Designing a nanobody against the prophage regulator AlpA

The surface covered by this binder has two parts: a helical stretch rich in aspartate and glutamate, and a neighbouring loop that presents proline and tyrosine. It belongs to the prophage CP4-57 regulatory protein (AlpA) from Paenibacillus, and the binder is a nanobody of 115 residues. All structures and binding outcomes here are computer predictions, not measurements.

Target sequence: MKFSITKCTELAHEARGEVGECILSLIDEIRILREQVAASPSYPKLVGSAEVSEILGIDRRNMHHKRKTKGFPDPVLVIKSGPLWIEDAIIEFRDESDDRRRKDEDK

Starting nanobody: EVQLVESGGGLVQTGDSLRLSCAASGSFIRYFALAWFRQAPGKQRELVARVTARGNTKYADFAKVRFTISRDTAKQTVYLQMSSLRPEDTAVYYCAVRISDKYYWGQGTQVTVSS

The two are predicted to dock like this:
């Protein structure tokens, strides 16, 4: 029998008692889990300079200097309000910079 | 819409090698870092290795010598090659994708290393 929320709900009401309640609880857990999976982002978030400075932990006024750093991601888009980056590319840059700093401190 | 399907787990002996695979899908999966984590019974889930969208890798200290993560960009399949396996490597291994500093997991594959 193929799984069906509608069919299982009907069977749960017919069963009644503890069995019916257990089936309804399982259906509810499946619905919650499906919503959690469907809520996972399917596309990357875009961020502007203000968000980039927050992610990198720097003052906005230092963005022009930071953008010149070797390996800094290119914007994917430039709109009237400014450049936009893929957030995950900025996160990768942050992590790589933190790893380099940490290794230098360990010498 | 992102789906992660692990395979390749099983029961092996101390000293064996094992290759885990994860088929990662999604229209934009190529923009995200992919990773392997593991969780032994009673322990917290821990990073094993991560490969970024640009191909940079990071390893946990315990994995640096014995494990290799790689990523097939055409298929968006991520692999974990495990060598010189030890009983302490016994765990459920999870494929993961990092999106906005959060990890999303597959169902996991069991790796059991016997003495």
């Amino acid at each position: 029998m193929k799984f069906s929320i509608t069919k299982c709900t009907e069977l749960a009401h017919e069963a009644r008692g503890e069995v019916g309640e257990c089936i309804l609880s399982l259906i509810d857990e499946i619905r919650i889990l499906r919503e959690q999976v469907a809520a996972s982002p399917s596309y990357p978030k875009l961020v502007g300079s203000a968000e980039v400075s927050e992610i990198l932990g720097i003052d906005r006024r230092n963005m022009h200097h930071k953008r010149k750093t070797k390996g800094f991601p290119d914007p994917v888009l430039v709109i009237k309000s400014g450049p936009l980056w893929i957030e995950d590319a900025i996160i990768e840059f942050r992590d790589e910079s933190d790893d380099r700093r940490r290794k230098d401190e360990d010498k | 819409e992102v789906q992660l399907v692990e395979s390749g787990g099983g029961l092996v002996q101390t000293g064996d090698s094992l290759r885990l695979s994860c088929a990662a899908s999604g229209s934009f999966i190529r923009y995200f870092a992919l990773a392997w984590f593991r969780q032994a019974p009673g322990k917290q889930r821990e990073l094993v290795a991560r490969v970024t969208a640009r191909g940079n890798t990071k390893y946990a200290d315990f994995a640096k010598v014995r494990f290799t993560i790689s990523r097939d960009t055409a298929k968006q399949t991520v692999y974990l090659q495990m060598s010189s396996l030890r009983p302490e490597d016994t765990a459920v291994y999870y494929c993961a994708v990092r999106i906005s500093d959060k990890y999303y997991w597959g169902q996991g594959t069991q790796v059991t290393v016997s003495s």

Residues are numbered sequentially along each chain, not by an antibody convention. Each step mutates the baseline, meaning the best design so far, and is compared with it. CDR1, CDR2 and CDR3 are the nanobody's three binding loops.

Step 1. The Arg98 to Met variant, in CDR3, is predicted to bind much more weakly than the baseline. The arginine forms a salt bridge with target Asp95, although it also lies near the like charge of target Arg94. Methionine is long but neutral, and leaves no reliable binding pose. The bridge probably outweighs the repulsion.

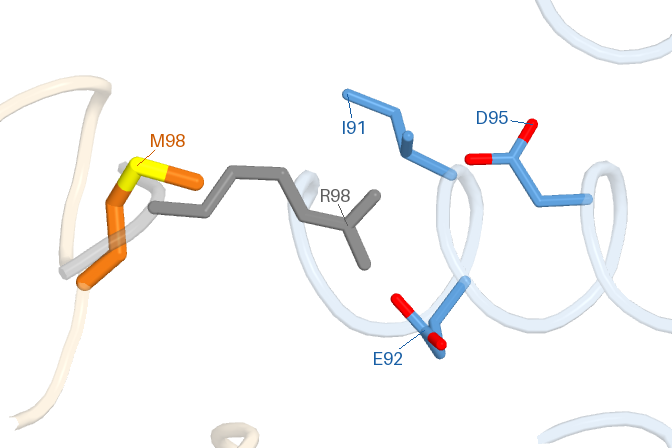
Arg98 to Met near target Ile91, Glu92 and Asp95, with the old side chain gray, the new one orange and target residues blue. Dashes in these pictures mark polar contacts in a single prediction; the text follows the consensus of the predictions, so the two can differ.

Step 2. Changing Phe32 to Asp in CDR1 greatly weakens predicted binding. The ring rests against target Pro44 and Asp88, whereas the variant cannot be placed with confidence. Aspartate gives up that packing surface and would bring a negative charge close to Asp88, and either could be costly.

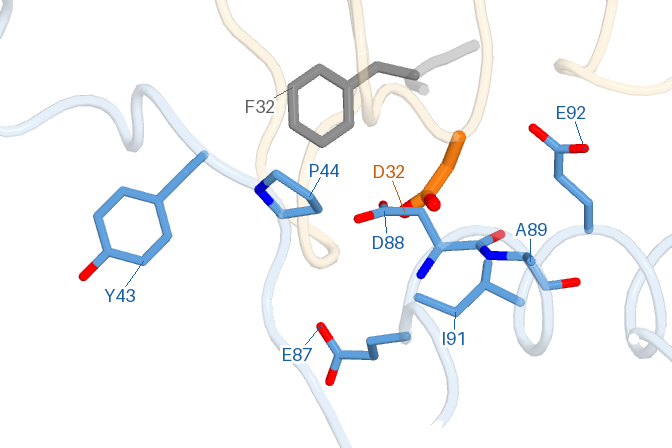
Phe32 to Asp, overlaid on the earlier pose, near target Pro44, Asp88 and Glu92.

Step 3. With Ala53 to Ser in CDR2, predicted affinity rises. Alanine hydrogen bonds to target Glu92 through its backbone alone. Serine keeps that bond and adds one from its hydroxyl, a good partner for a carboxylate at little cost in bulk. Ser53 enters the baseline.

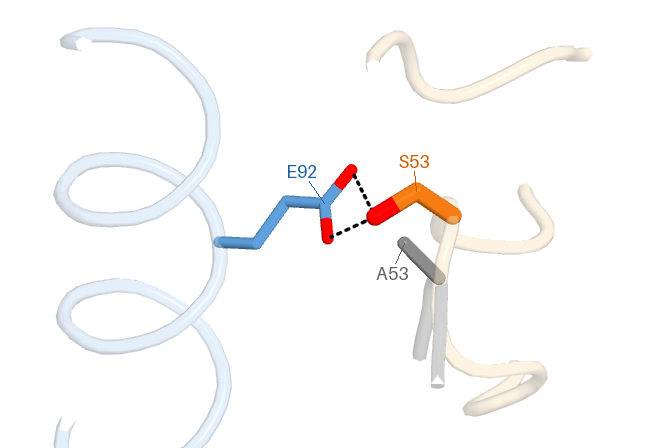
Ala53 to Ser beside target Glu92.

Step 4. Phe32 to Tyr together with Ser53 to Tyr is predicted to reduce affinity sharply. Before the change, Phe32 lies against target Pro44 and Asp88 and Ser53 bonds to Glu92; afterwards no dependable pose emerges. The added hydroxyl at 32 or the large ring at 53 may crowd the interface, but we cannot separate their effects.

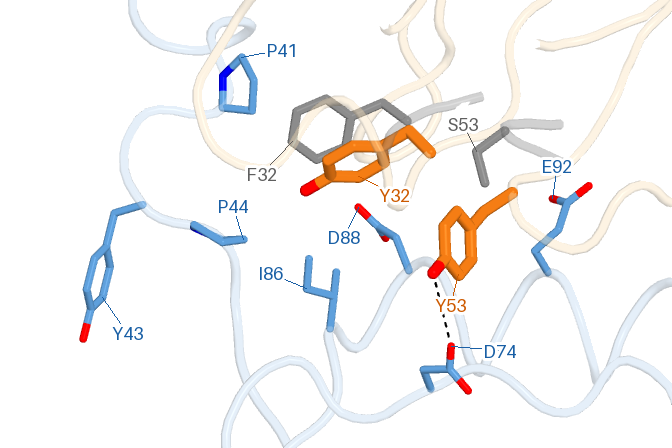
Phe32 to Tyr and Ser53 to Tyr, with target Pro44, Asp88 and Glu92.

Step 5. The Tyr103 to Lys variant, in CDR3, is a far weaker binder in the model. The tyrosine only grazes target Glu35, yet with lysine the complex becomes uncertain. The contacts do not explain so large an effect.

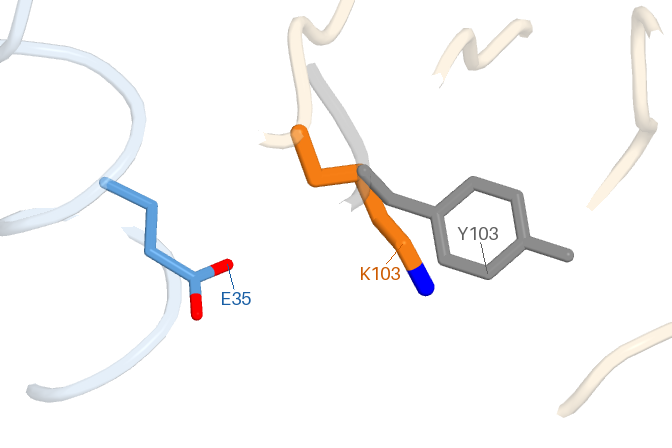
Tyr103 to Lys, overlaid on the earlier pose, near target Glu35.

Step 6. Changing Ser100 to Asp in CDR3 severely weakens predicted binding. Serine hydrogen bonds to target Glu87 with its side chain and to Asp88 with its backbone, while the variant has no convincing pose. A carboxylate is a poor substitute for a hydrogen bond donor, and would probably be repelled by both acids.

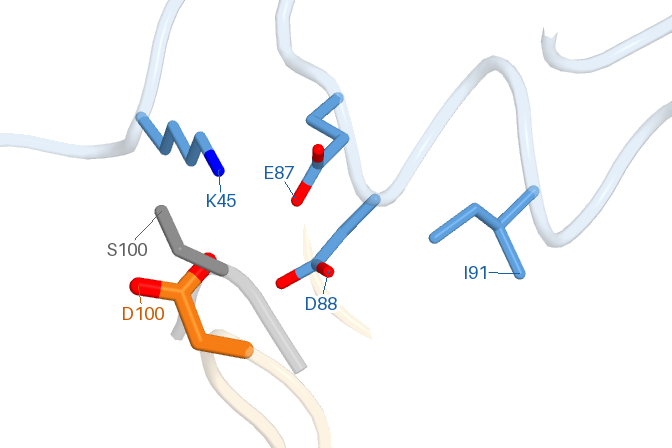
Ser100 to Asp near target Glu87 and Asp88.

Step 7. With Ser100 to Thr, predicted affinity falls steeply. Threonine retains a hydroxyl that could in principle reach target Glu87, but the model no longer settles on a binding arrangement. Its extra methyl may disturb the fit or the loop's shape, which suggests that geometry matters here as well as charge.

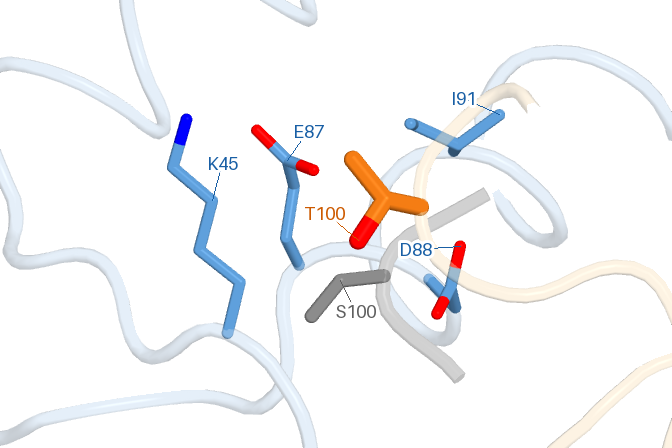
Ser100 to Thr near target Glu87 and Asp88.

Step 8. Ser100 to Arg is predicted to reduce affinity. Arginine keeps the backbone bond to target Asp88 but loses the bond to Glu87, lying against Pro41 instead. The pose shifts: binder Tyr31 meets target Val76 and binder Arg98 gains a salt bridge to Glu92, while the nanobody's framework loses contacts with target Ser25, Asp28 and Ser40. A complementary charge apparently cannot replace serine's precise fit.

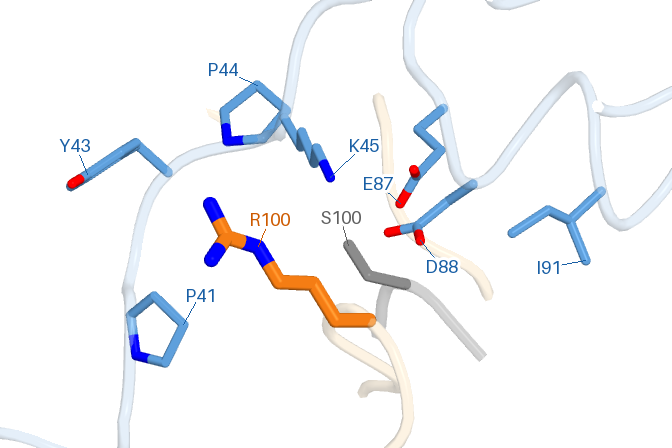
Ser100 to Arg with target Pro41, Glu87 and Asp88.

Step 9. The Asp101 to Phe variant, in CDR3, is expected to be a much weaker binder. Aspartate touches target Ile91 and forms a salt bridge with Arg94, a positive charge on this mostly acidic face. Phenylalanine might suit the isoleucine but cannot form the bridge, and no reliable pose is found.

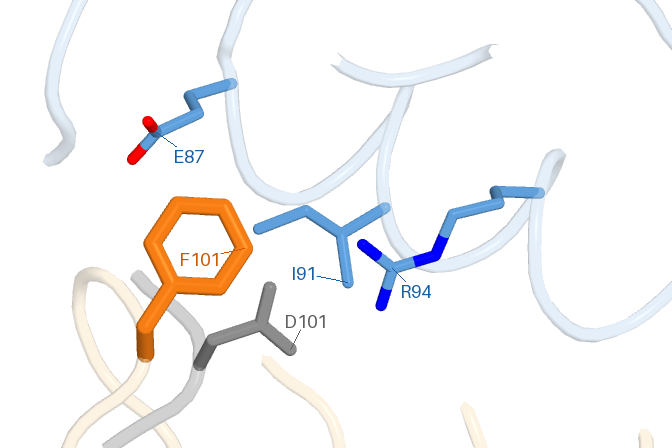
Asp101 to Phe, overlaid on the earlier pose, near target Glu87, Ile91 and Arg94.

Step 10. Changing Asp101 to Ile greatly weakens predicted binding, again leaving the nanobody's placement uncertain. A smaller hydrophobic side chain thus fares like the ring. The likely common cause is loss of the charge pairing with target Arg94.

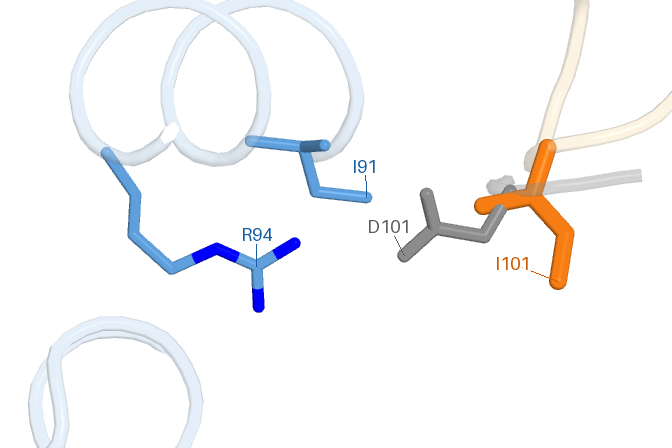
Asp101 to Ile beside target Ile91 and Arg94.

Step 11. With Ser53 to Lys, predicted affinity falls. The backbone bond to target Glu92 survives, but the hydroxyl's bond is gone and lysine forms no salt bridge in its place. Binder framework residues Gly42, Gln44 and Arg45 also lose contact with target Ser25 and Asp28. A short donor seems to suit this site better than a long, flexible one.

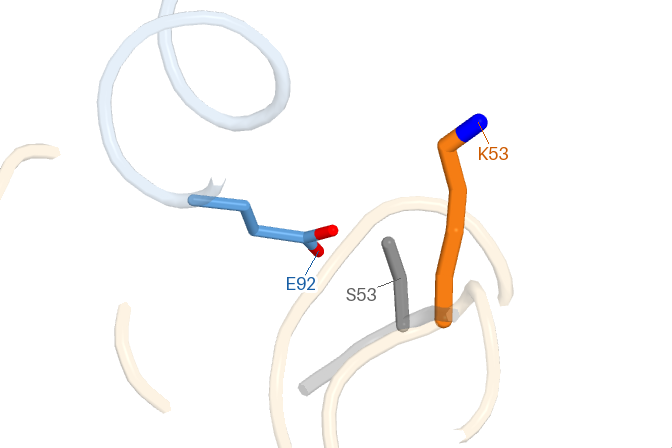
Ser53 to Lys beside target Glu92.

Step 12. Thr52 to Ser in CDR2 is predicted to enhance affinity. Both residues sit against target Glu92, so the contacts offer no clear reason, although removing a methyl may let the loop settle more comfortably. The framework contacts lost in step 11 disappear here too, so they seem dispensable. Ser52 is carried forward.

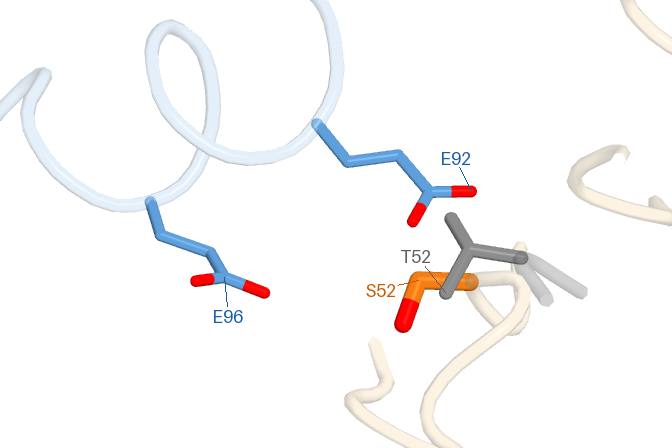
Thr52 to Ser near target Glu92 and Glu96.

Step 13. The Asp101 to Phe variant, now made on the baseline containing Ser52, is predicted to bind far more weakly. Aspartate still touches target Ile91 and pairs with Arg94, and phenylalanine again yields no trustworthy pose. The change in CDR2 does not appear to relieve the need for this salt bridge.

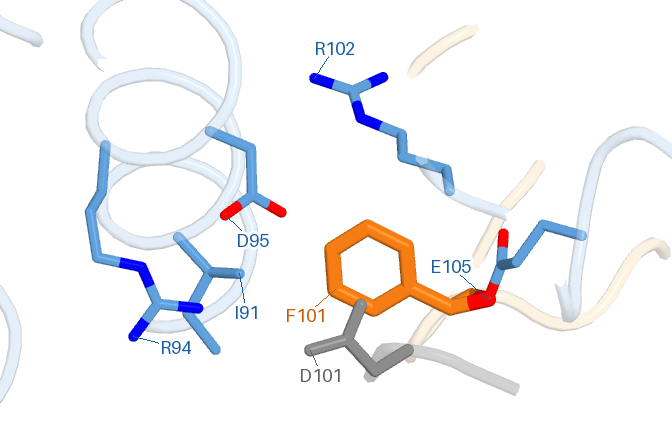
Asp101 to Phe near target Ile91, Arg94 and Asp95.

Step 14. Changing Asn56 to Tyr and Lys58 to Tyr, both in CDR2, strengthens predicted binding. Asn56 touches and hydrogen bonds to target Glu96; Tyr56 lies across Glu96 and Asp99 and bonds to the latter. Lys58, paired with Asp99 in the starting design, by now only brushes target Arg102; Tyr58 covers Asp95 and Asp99 and bonds to the backbone of Glu96. Binder Ala33 also gains a backbone bond to Glu92. Tyrosine plausibly suits this helix by combining a broad ring with a hydrogen bond donor. Both mutations join the baseline, and neither can be credited alone.

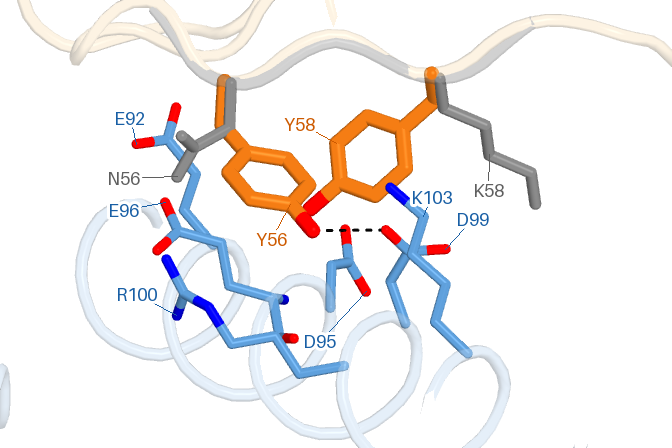
Asn56 to Tyr and Lys58 to Tyr, with the old binder overlaid on the new pose, near target Asp95, Glu96 and Asp99.

Step 15. With Ser53 to Arg and Tyr58 to Gln together, predicted affinity falls. Arg53 keeps the backbone bond to target Glu92, replaces the hydroxyl's bond with a salt bridge, and lies against Ala89 and Glu92. Gln58 still touches Asp99 but loses the packing on Asp95 and the bond to the Glu96 backbone. Either mutation could be responsible.

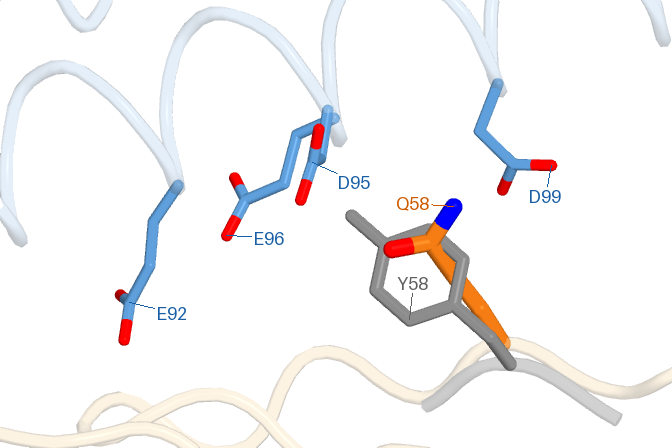
Tyr58 to Gln near target Asp95, Glu96 and Asp99.

Step 16. Arg54 to Thr in CDR2 is predicted to leave affinity about the same. Arginine makes only glancing contact with target Gly71 and Glu92, and threonine only with Glu92. Such a peripheral side chain probably contributes little, even with a complementary charge. The baseline keeps Arg54.

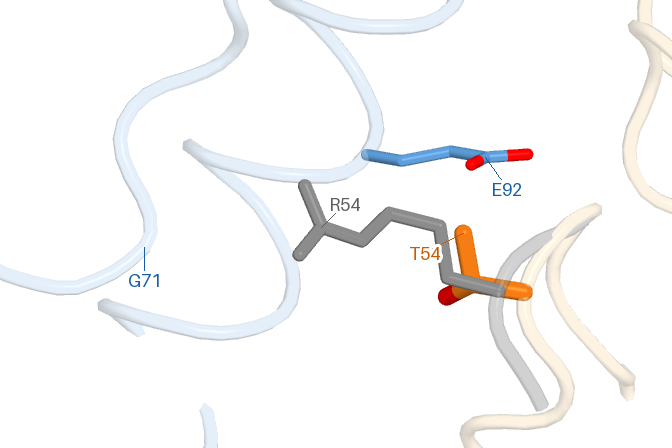
Arg54 to Thr near target Gly71 and Glu92.

Step 17. The Tyr103 to Arg variant is a much weaker binder in the model. Tyrosine has no persistent target contact in this baseline, yet arginine, like lysine before it, leaves the pose unresolved. The contacts give no explanation; perhaps the ring supports the shape of CDR3.

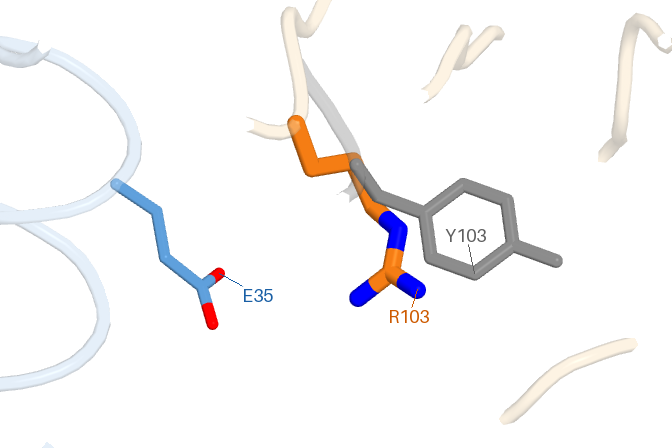
Tyr103 to Arg, overlaid on the earlier pose, near target Glu35.

Step 18. Changing Ser53 to Arg on its own weakens predicted binding. Arginine keeps the backbone bond to target Glu92 and gains packing and a salt bridge there, but both the serine hydroxyl's bond and the bond from binder Ala33 to Glu92 are lost. Bulk at 53 seems to cost more than the bridge returns. Since this mutation suffices to lower predicted affinity, the effect of Gln58 in step 15 remains unknown.

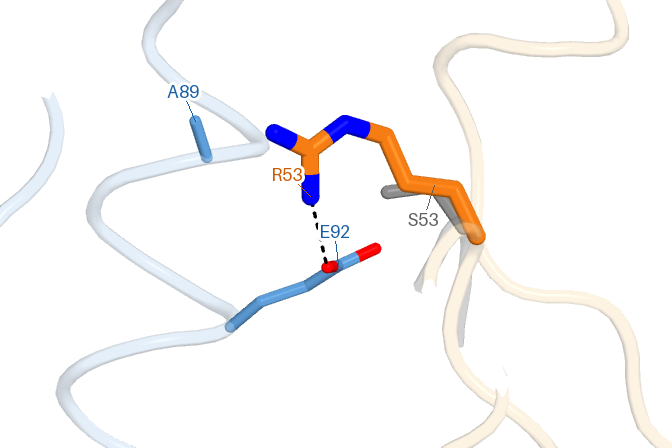
Ser53 to Arg beside target Ala89 and Glu92.

Step 19. With Phe28 to Leu in CDR1, predicted affinity rises. Phenylalanine rests against target Tyr43 and Pro44; leucine keeps both contacts and adds Ser42, while binder Ile99 loses touch with target Pro41. The smaller, branched side chain may follow this loop's contour more closely. Leu28 is kept.

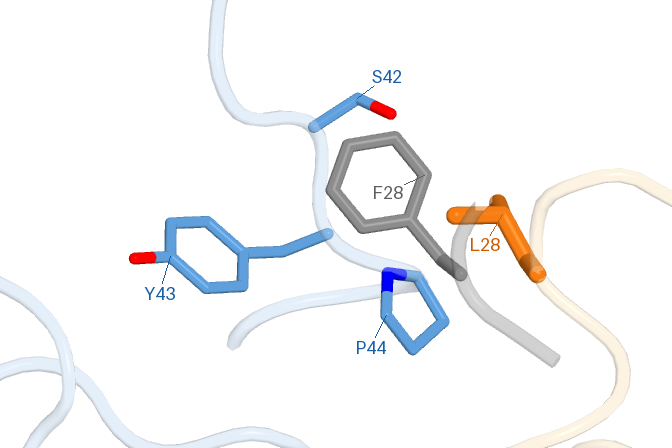
Phe28 to Leu against target Ser42, Tyr43 and Pro44.

The best design overall is the one from step 19, carrying Phe28 to Leu, Thr52 to Ser, Ala53 to Ser, Asn56 to Tyr and Lys58 to Tyr. It is predicted to bind far better than the starting nanobody, with a confidently modelled interface.

Final nanobody: EVQLVESGGGLVQTGDSLRLSCAASGSLIRYFALAWFRQAPGKQRELVARVSSRGYTYYADFAKVRFTISRDTAKQTVYLQMSSLRPEDTAVYYCAVRISDKYYWGQGTQVTVSS

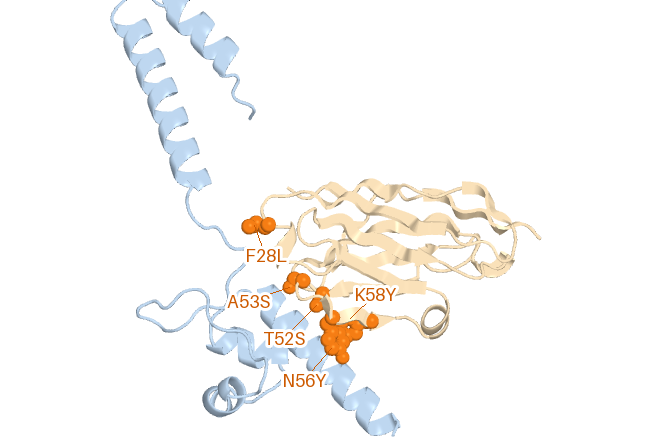
The final complex, with the target pale blue, the binder pale orange and the side chains that differ from the start as orange spheres.

What does this target want from a binder? On the target loop from Ser42 to Pro44, the predictions favor hydrophobic packing, supplied by binder Leu28 and Phe32, with Tyr31 spanning target Pro44 and Ile86. Around target Glu92 they favor small residues, Ser52 and Ser53, with hydrogen bonds from the Ser53 hydroxyl and the backbones of Ala33 and Ser53. Further along the helix, at target Asp95, Glu96 and Asp99, they favor the pair Tyr56 and Tyr58.

In CDR3 the predictions favor the original residues: positive Arg98 for target Asp95, negative Asp101 for target Arg94, and the small hydroxyl of Ser100 for target Glu87. In the final model, binder Arg50 and Arg54 also form salt bridges with target Asp95 and Glu96 respectively, though Arg50 is untested and threonine serves about as well at 54.

The predictions argue against acids at binder positions 32 and 100, even a modest enlargement of Ser100, long side chains at 53, and hydrophobic replacements for Arg98 or Asp101. They also disfavor lysine or arginine in place of Tyr103, despite its lack of steady contact. Acidic as this surface is, no mutation that adds positive charge improves predicted binding; the gains come with well-placed hydroxyls and closely fitting side chains.